How does an antibody grip a surface crowded with negative charge? That is the problem posed by our site on the bacterial protein HicB. Aspartates and glutamates run across its strands, helices and loops, with a few hydrophobic side chains and lysines among them. Burying such groups costs them their water, so a binder has to offer something in return.

Here is the target: MKHKGYEAVIKYSDEDETFIGEVINTSDILVFDGETVDEVRISFVSVVNEYLEDCEKEGKKPQKPFSGKFMTRINPALHQNIFVKARKTGVSLNKFVEKALEEKLSA

And here is our starting antibody Fv: VH: QVQLVQSGAEVKKPGSSVKVSCKSSGGDFYLAIVSWVRQAPGQGLDWMGGIVVINGATAYAQKFQGRVTISADIFSNTAYMELNSLTSEDTAVYFCARSFAIYRDLRMRVWGQGTTVTVSS VL: QSALTQPPAVSGTPGQRVTISCSGSDSNIGYGHVNWYQQFPGTAPKLLIYSNNFRPSVVPDRFSGSKSGTSASLAISGLQSEDEAEYYCAALDDSLKAYVFGGGTQLTVL

Modelled complex:
Amino acid sequence: MKHKGYEAVIKYSDEDETFIGEVINTSDILVFDGETVDEVRISFVSVVNEYLEDCEKEGKKPQKPFSGKFMTRINPALHQNIFVKARKTGVSLNKFVEKALEEKLSA
Amino acid sequence: QVQLVQSGAEVKKPGSSVKVSCKSSGGDFYLAIVSWVRQAPGQGLDWMGGIVVINGATAYAQKFQGRVTISADIFSNTAYMELNSLTSEDTAVYFCARSFAIYRDLRMRVWGQGTTVTVSS
Amino acid sequence: QSALTQPPAVSGTPGQRVTISCSGSDSNIGYGHVNWYQQFPGTAPKLLIYSNNFRPSVVPDRFSGSKSGTSASLAISGLQSEDEAEYYCAALDDSLKAYVFGGGTQLTVL
């Protein structure tokens, strides 16, 4: 389920007798529910719109759908090895890493 | 089925404190917000405060600020409300209620049976 | 005084349609979602309407909710004797940083 670049997963809770949705591609907690598919869709759209509205009202930057930028720490020897290998194959370190991540997701 | 089972009725003296428990069975306690709502005899519903179980964040109604402490124990699936410096005006039924962390909302889908607290000299 | 104002009592006869009003402000009804609770004497409240006009599946479809601006309304069509109860509107108030109940409305079925 997608709206304005936000994605949600939906599950049914037998014990609560309702669908529960959670936005999965942001670090902010955005949860919604509904007893029918239509209610869940309305709730998802409302939650995202209300979140963005509150961010603007408070002068806060909304948590964007992912930018493709993140920081990580890896073993220094590994860092050196991928840097050298990327240069030998004529690609940037960024493209080398991106391809490796794509291959891991496809495995 | 989600159920909230509260501790039993209590009789307290003025100036003392009371701690009411609220045990959750079923559902996902980790994703819950647990609220405490009281109702004095013949009166309406009065929200006291609540706790977001996942991170322990609390909020309290101004009327109870400084006298109420709400806590949760994720290992026992139990929330607690402690009210200090009791007076006869604190005689009421105390309910716990559970919601999910819904944006701009605190709809209370499941309620405990209530705990009667009587404060008398 | 509650930030949400309800009439203290309403009455109707079986089969009639009655409404219960709830007046608030931009910080509560105008900000968030209105919920309605039904309470019988000696029992815990029960969620009757949520998110302004959504109805739990266990609640008869003769109960309906609506919201306009800073006001909300609960309507009960085909009134029955078992509808005699106390009814509360409620909403999160962004200014108070608190959940607020209305003062309650006693419905009597004559």
């Amino acid at each position: 389920m997608k709206h304005k670049g936000y994605e949600a997963v939906i599950k049914y809770s037998d014990e609560d007798e309702t669908f529960i949705g959670e936005v999965i591609n942001t670090s902010d907690i955005l949860v919604f529910d509904g007893e029918t598919v239509d209610e869940v869709r309305i709730s998802f759209v409302s939650v995202v719109n209300e979140y963005l509205e509150d961010c603007e009202k408070e002068g806060k930057k909304p948590q964007k759908p992912f930018s493709g930028k993140f920081m990580t720490r890896i073993n220094p020897a590994l860092h050196q090895n991928i840097f050298v290998k990327a240069r030998k194959t004529g690609v940037s370190l960024n493209k080398f890493v991106e391809k490796a991540l794509e291959e891991k997701l496809s495995a | 089925q989600v159920q909230l089972v509260q501790s039993g009725a209590e009789v307290k003296k003025p100036g003392s404190s009371v701690k009411v428990s609220c045990k959750s069975s079923g559902g996902d306690f980790y994703l819950a917000i647990v609220s405490w709502v009281r109702q004095a005899p013949g009166q309406g519903l009065d929200w006291m405060g609540g706790i977001v179980v996942i991170n322990g964040a609390t909020a309290y109604a101004q009327k109870f600020q400084g006298r109420v402490t709400i806590s949760a124990d994720i290992f026992s699936n139990t929330a607690y409300m402690e009210l200090n410096s009791l007076t006869s005006e604190d005689t009421a039924v105390y309910f716990c209620a559970r919601s999910f962390a819904i944006y701009r909302d605190l709809r209370m889908r499941v309620w405990g049976q209530g705990t009667t607290v009587t404060v008398s000299s | 005084q509650s930030a949400l104002t309800q009439p203290p009592a309403v009455s109707g006869t079986p089969g009639q349609r009655v409404t219960i009003s709830c007046s608030g402000s931009d910080s509560n009804i105008g900000y968030g979602h209105v919920n309605w609770y039904q309470q019988f004497p000696g029992t815990a409240p029960k969620l009757l309407i949520y998110s302004n006009n959504f109805r739990p599946s266990v609640v008869p479809d003769r109960f309906s909710g609506s919201k306009s601006g800073t006001s909300a309304s609960l309507a009960i069509s085909g009134l029955q004797s078992e509808d005699e109860a106390e009814y509360y509107c409620a909403a999160l108030d962004d200014s108070l940083k608190a959940y607020v109940f209305g003062g309650g409305t006693q419905l009597t079925v004559l």

Every structure and binding effect we discuss is a model's prediction, with no experiment behind it. Antibody residues are tagged HC or LC, for heavy or light chain, and numbered sequentially along each; untagged residues belong to the target. Each design is built on, and compared with, the best so far, which we call the parent sequence.

## Design 1: HC F100I

The HC F100I mutation is predicted to leave affinity intact. HC Phe100, in CDR-H3, rests against the target's Asp16 and Ile20, and isoleucine reaches the same partners. A greasy side chain apparently serves here without a ring. With nothing gained, we keep the parent sequence.

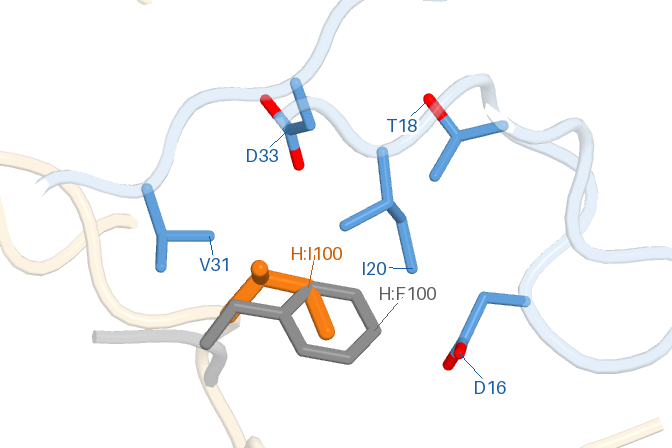
HC F100I near target Asp16, Thr18, Ile20, Val31 and Asp33, with the old side chain gray, the new one orange and the target's residues blue. These views use one predicted model apiece and draw its polar contacts as dashes; a bond that most other predictions lack is treated as absent in the text.

## Design 2: HC Y103F/R104Y and LC F54N

Judged against the parent sequence, this variant's predicted hold is looser. In CDR-H3, HC Tyr103 lies along Val47, Glu50, Tyr51 and Asp54, hydrogen-bonding to the last; phenylalanine, lacking the hydroxyl, meets Leu30 and Tyr51. HC Tyr104 touches Val47 and Glu50 but cannot replace the arginine's salt bridges to Glu53 and Asp54. In CDR-L2, LC Asn54 gives up the ring's contact with Ile42 and only grazes Glu39. Lost charge pairing is a plausible cause, but we cannot separate the edits.

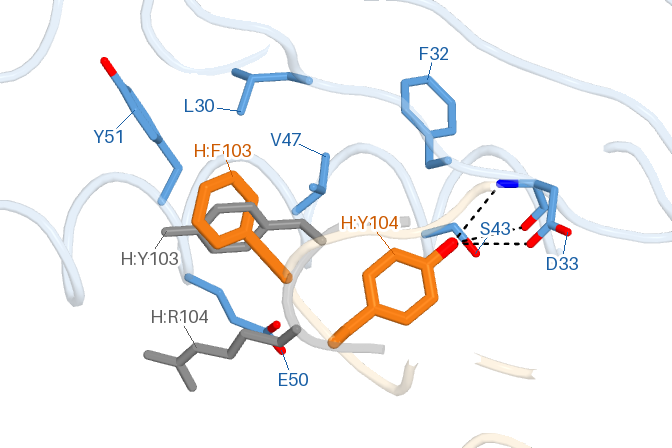
HC Y103F/R104Y with target residues including Leu30, Val47, Glu50 and Tyr51.

## Design 3: LC Y50L

With LC Y50L, the binder is expected to hold the target about as firmly. The framework tyrosine hydrogen-bonds to Glu39, while leucine makes no lasting contact. That bond seems dispensable, perhaps because water serves the glutamate equally well.

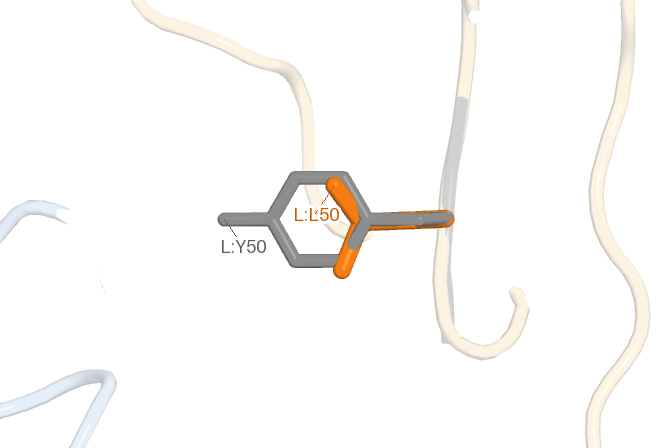
LC Y50L, with the old binder superimposed on the new pose and no target residue near enough to draw.

## Design 4: LC R55H

Here LC R55H keeps predicted binding steady. This CDR-L2 arginine merely brushes Glu35 and Glu39, and histidine brushes Glu35. A positive charge that hovers near acids without pairing appears to contribute little.

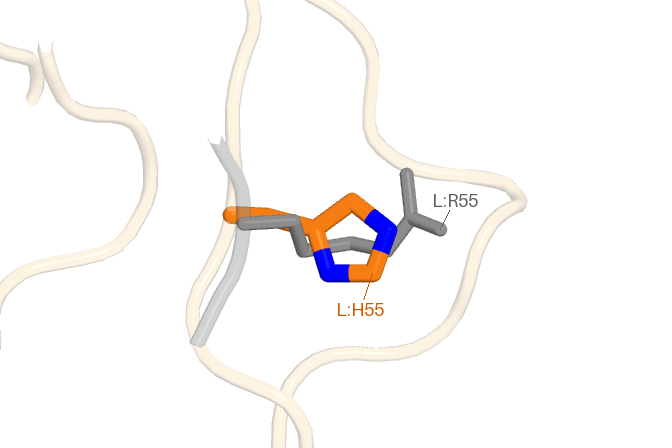
LC R55H, with no target residue near enough to draw.

## Design 5: LC S57E

LC S57E makes no real difference to computed binding. LC Ser57, also in CDR-L2, hydrogen-bonds to Glu35 through both backbone and side chain. Glutamate keeps the backbone bond but sets one acid beside another. You might expect a penalty; perhaps the flexible side chain leaves room for water to screen the charges.

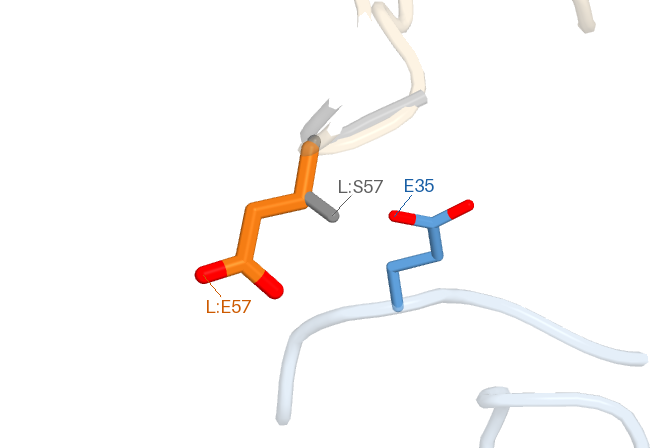
LC S57E beside target Glu35.

## Design 6: LC S57Y

The LC S57Y mutation also spares modelled affinity. Again the serine's side-chain bond to Glu35 disappears and the backbone bond survives. Since an acid and a bulky ring both pass, the main chain probably supplies what matters here.

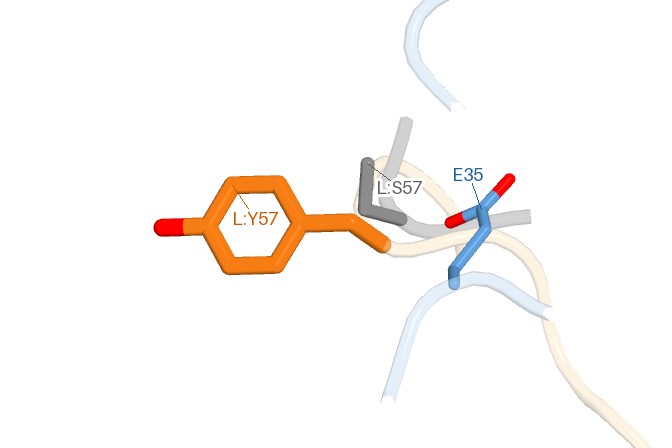
LC S57Y beside target Glu35.

## Design 7: HC F100W and LC Y50L/F54Y

Next to the parent sequence, the predicted hold is neither firmer nor looser. HC Trp100 keeps Asp16 and Ile20 and extends to Asp33, where its ring NH can donate a hydrogen bond. LC Leu50 loses the bond to Glu39, while LC Tyr54 makes one but leaves Ile42. Elsewhere, HC Ala101 gains a backbone bond with Val31, and HC Arg109 loses its salt bridge to Glu35. Gains and losses may simply cancel, and the parent sequence stands.

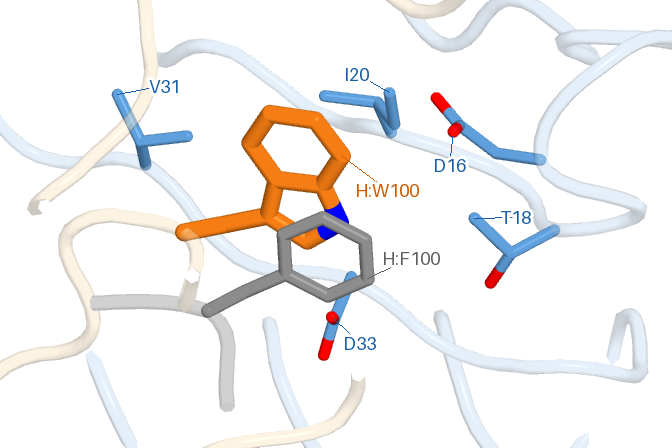
HC F100W with target Asp16, Thr18, Ile20, Val31 and Asp33.

## Design 8: HC F100V/Y103R and LC S57D

With these edits, the binder is predicted to hold less firmly. The smaller HC Val100 touches Ile20 and Val31 but no longer Asp16. HC Arg103 forms a salt bridge with Asp54 and leaves Val47, while LC Tyr31 loses its own hydrogen bond to Asp54. LC Asp57 retains only the backbone bond to Glu35. No single edit can be blamed, but notice that a new salt bridge does not guarantee a gain.

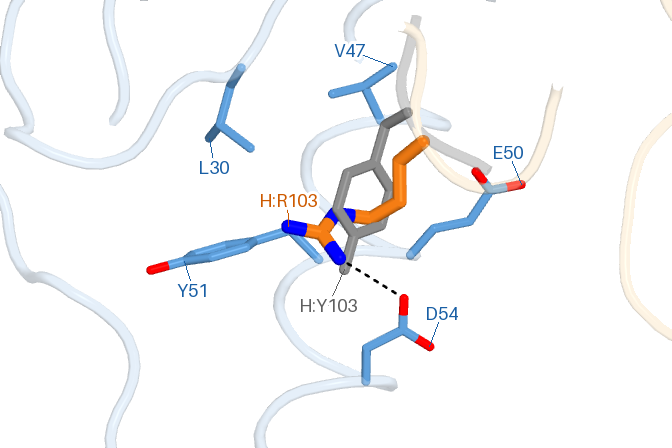
HC Y103R with target Leu30, Val47, Glu50, Tyr51 and Asp54.

## Design 9: HC G26K/F100N/R109S

Here HC G26K/F100N/R109S lowers computed binding. HC Lys26, in CDR-H1, leans on Glu15, which glycine hardly reached, but forms no salt bridge. HC Asn100 swaps hydrophobic packing for a hydrogen bond to Asp16. HC Ser109, in CDR-H3, abandons the arginine's salt bridges to Asp33 and Glu35. Either loss could account for the decline.

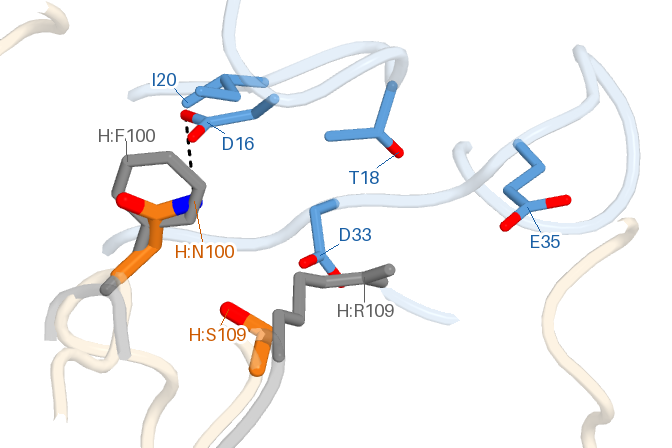
HC F100N/R109S with target Asp16, Thr18, Ile20, Asp33 and Glu35.

## Design 10: HC I54R

HC I54R makes predicted binding stronger. This CDR-H2 isoleucine has no stable contact with the target. Arginine reaches Glu22 for a salt bridge and lies against Ile29, so its charged tip and hydrocarbon stem each find a suitable partner, which likely explains the gain. Meanwhile HC Asn55 settles against Ile29, HC Arg107 adds a bond to the Asp33 backbone, and HC Ile102 slips off Phe32 and Asp33. This becomes the parent sequence.

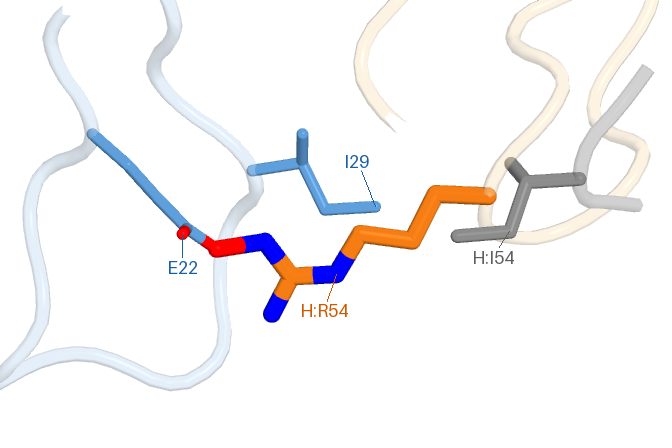
HC I54R with target Glu22 and Ile29.

## Design 11: HC R107Y

The HC R107Y mutation compromises predicted affinity. HC Arg107, in CDR-H3, holds Asp33 by a salt bridge and by a hydrogen bond to its backbone. Tyrosine still touches and hydrogen-bonds to Asp33, but a neutral donor seems a poor substitute for the charge.

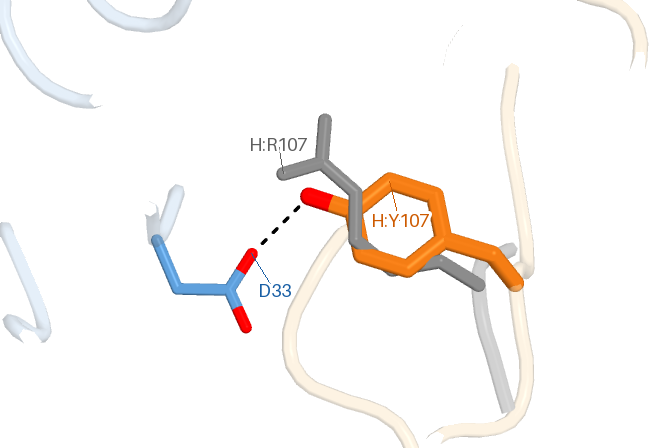
HC R107Y beside target Asp33, with the old binder superimposed on the new pose.

## Design 12: HC R104K

Compared with the parent sequence, the HC R104K variant's modelled hold is looser. Lysine keeps the charge and the salt bridge to Asp54, but loses Glu53 and the packing against Glu50. Farther away, the new HC Asn55 and HC Arg107 contacts vanish too. Arginine's broad, flat guanidinium group probably fits this acidic helix better than lysine's compact tip.

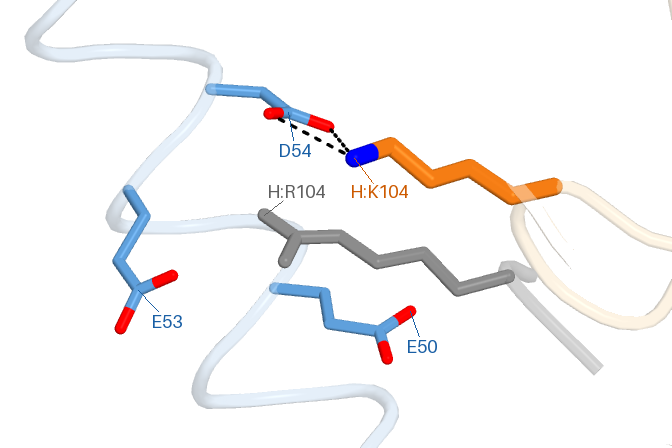
HC R104K with target Glu50, Glu53 and Asp54.

## Design 13: HC I102N

With HC I102N, the binder is expected to hold the target more firmly. HC Ile102, in CDR-H3, makes a backbone-to-backbone hydrogen bond with Val31. Asparagine keeps it, adds hydrogen bonds to the backbone of Ile29 and Val31, and nestles against Leu30 and Val31. Those target residues are hydrophobic, but their main chain is polar, and a small amide seems well suited to it. We carry this edit forward alongside HC I54R.

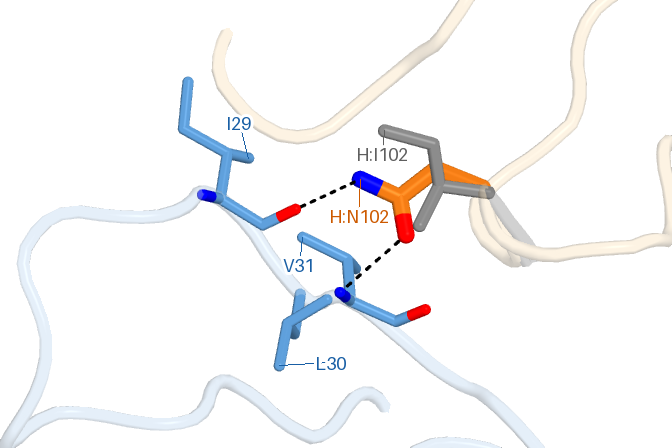
HC I102N with target Ile29, Leu30 and Val31.

## Design 14: HC R107G

Here HC R107G lowers predicted binding. Removing the side chain removes both the salt bridge and the hydrogen bond to Asp33, and nothing replaces them. Glycine may also make the loop floppier.

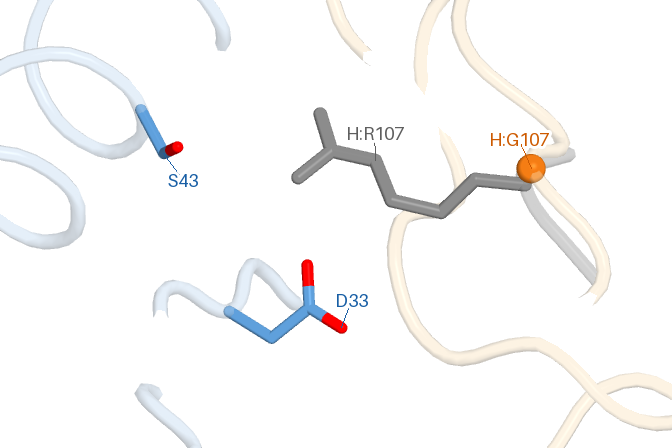
HC R107G with target Asp33 and Ser43.

## Design 15: HC R107S

HC R107S makes computed binding weaker. Serine is too short to engage Asp33, and HC Tyr103 also loses touch with Val47. Large, small or absent, each neutral side chain tried here falls short, which points to the arginine's charge pairing. The parent sequence keeps it.

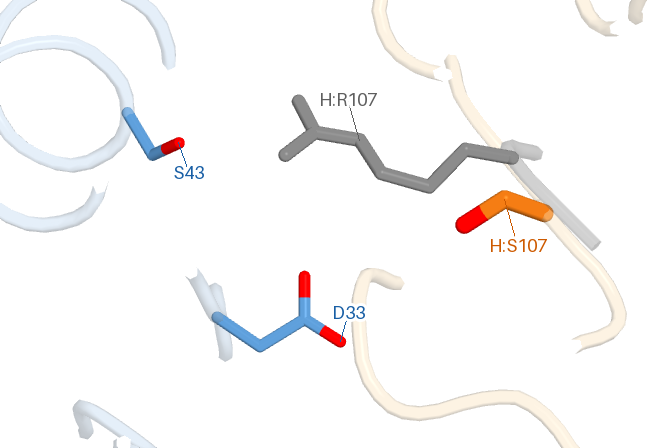
HC R107S with target Asp33 and Ser43.

## Design 16: LC F54L

The LC F54L mutation leaves predicted affinity about where it is. The phenylalanine sits against Ile42, whereas leucine sits against Glu39; elsewhere, LC Lys97 picks up a salt bridge to Glu58. The ring appears replaceable, but we have no gain to carry forward.

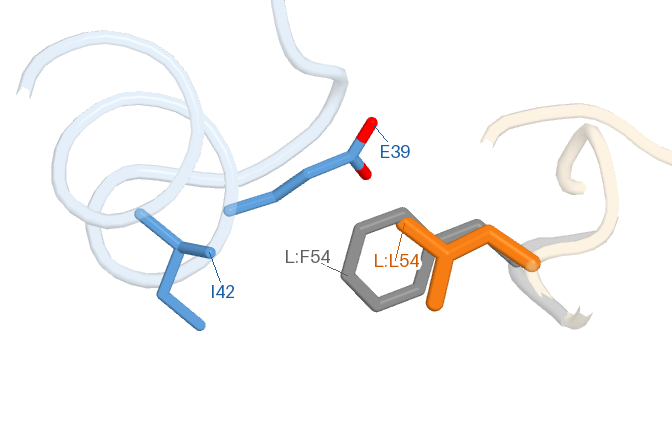
LC F54L with target Glu39 and Ile42.

## Design 17: HC Y103V and LC Y31K/S57K

Judged against the parent sequence, this variant's predicted hold is firmer. HC Val103 surrenders all of the tyrosine's helix contacts. LC Lys31, in CDR-L1, loses its tyrosine's bond to Asp54 and sits near the like-charged target Lys57. LC Lys57 keeps the backbone bond to Glu35 and now lies against that residue. Elsewhere, HC Ala101 meets Val31 and HC Arg107 bonds to Ser43, while HC Arg104 loses Glu53.

These contacts do not explain the gain. Added positive charge may suit the acidic surface overall, but no edit is tested alone. All three are kept.

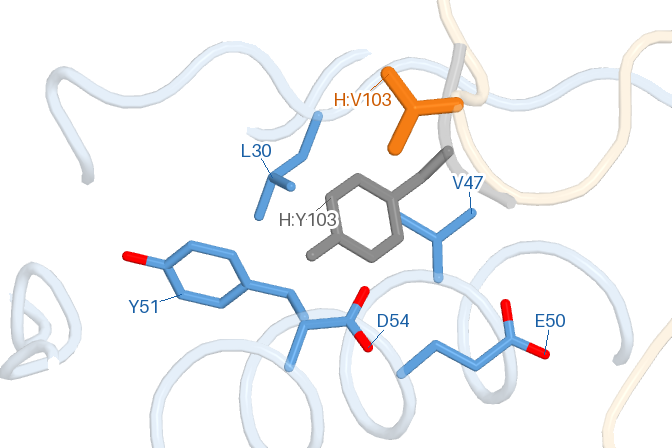
HC Y103V with target Leu30, Val47, Glu50, Tyr51 and Asp54.

## What this target wants

That last design is our best, predicted to bind far better than the start, with a confidently modelled interface. It carries HC I54R/I102N/Y103V and LC Y31K/S57K.

Here is its sequence: VH: QVQLVQSGAEVKKPGSSVKVSCKSSGGDFYLAIVSWVRQAPGQGLDWMGGIVVRNGATAYAQKFQGRVTISADIFSNTAYMELNSLTSEDTAVYFCARSFANVRDLRMRVWGQGTTVTVSS VL: QSALTQPPAVSGTPGQRVTISCSGSDSNIGKGHVNWYQQFPGTAPKLLIYSNNFRPKVVPDRFSGSKSGTSASLAISGLQSEDEAEYYCAALDDSLKAYVFGGGTQLTVL

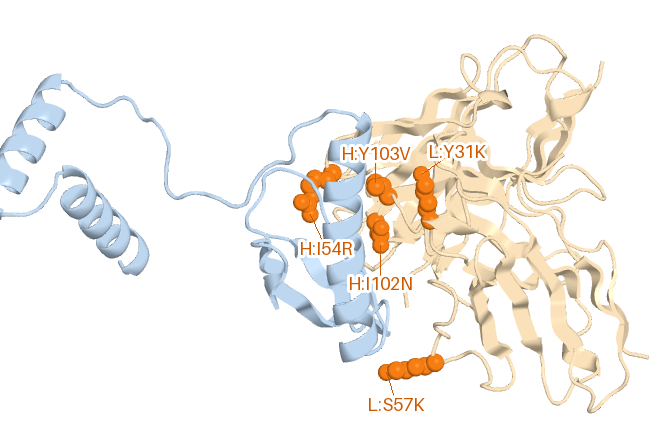
The final complex, with the target pale blue, the binder pale orange and side chains that differ from the start as orange spheres.

Above all, the predictions favor arginines placed to pair with particular acids: HC Arg54 with Glu22, HC Arg104 with Asp54, and HC Arg107 with Asp33. HC Arg98 at Asp16 and HC Arg109 at Asp33 and Glu35 fit the pattern, though neither is tested alone. The predictions also favor a small amide at HC 102, facing the backbone from Ile29 to Val31, although its bonds are not evident in the final model. A sizeable hydrophobic side chain over Ile20 appears to suit HC 100.

There is more freedom at LC 50, 54, 55 and 57, where the backbone bond from LC 57 to Glu35 survives every substitution tried. Even the well-connected HC Tyr103 can go, in suitable company. What the predictions discourage is neutralizing HC 107, treating lysine as arginine's equal at HC 104, and assuming that more contacts must mean a better binder.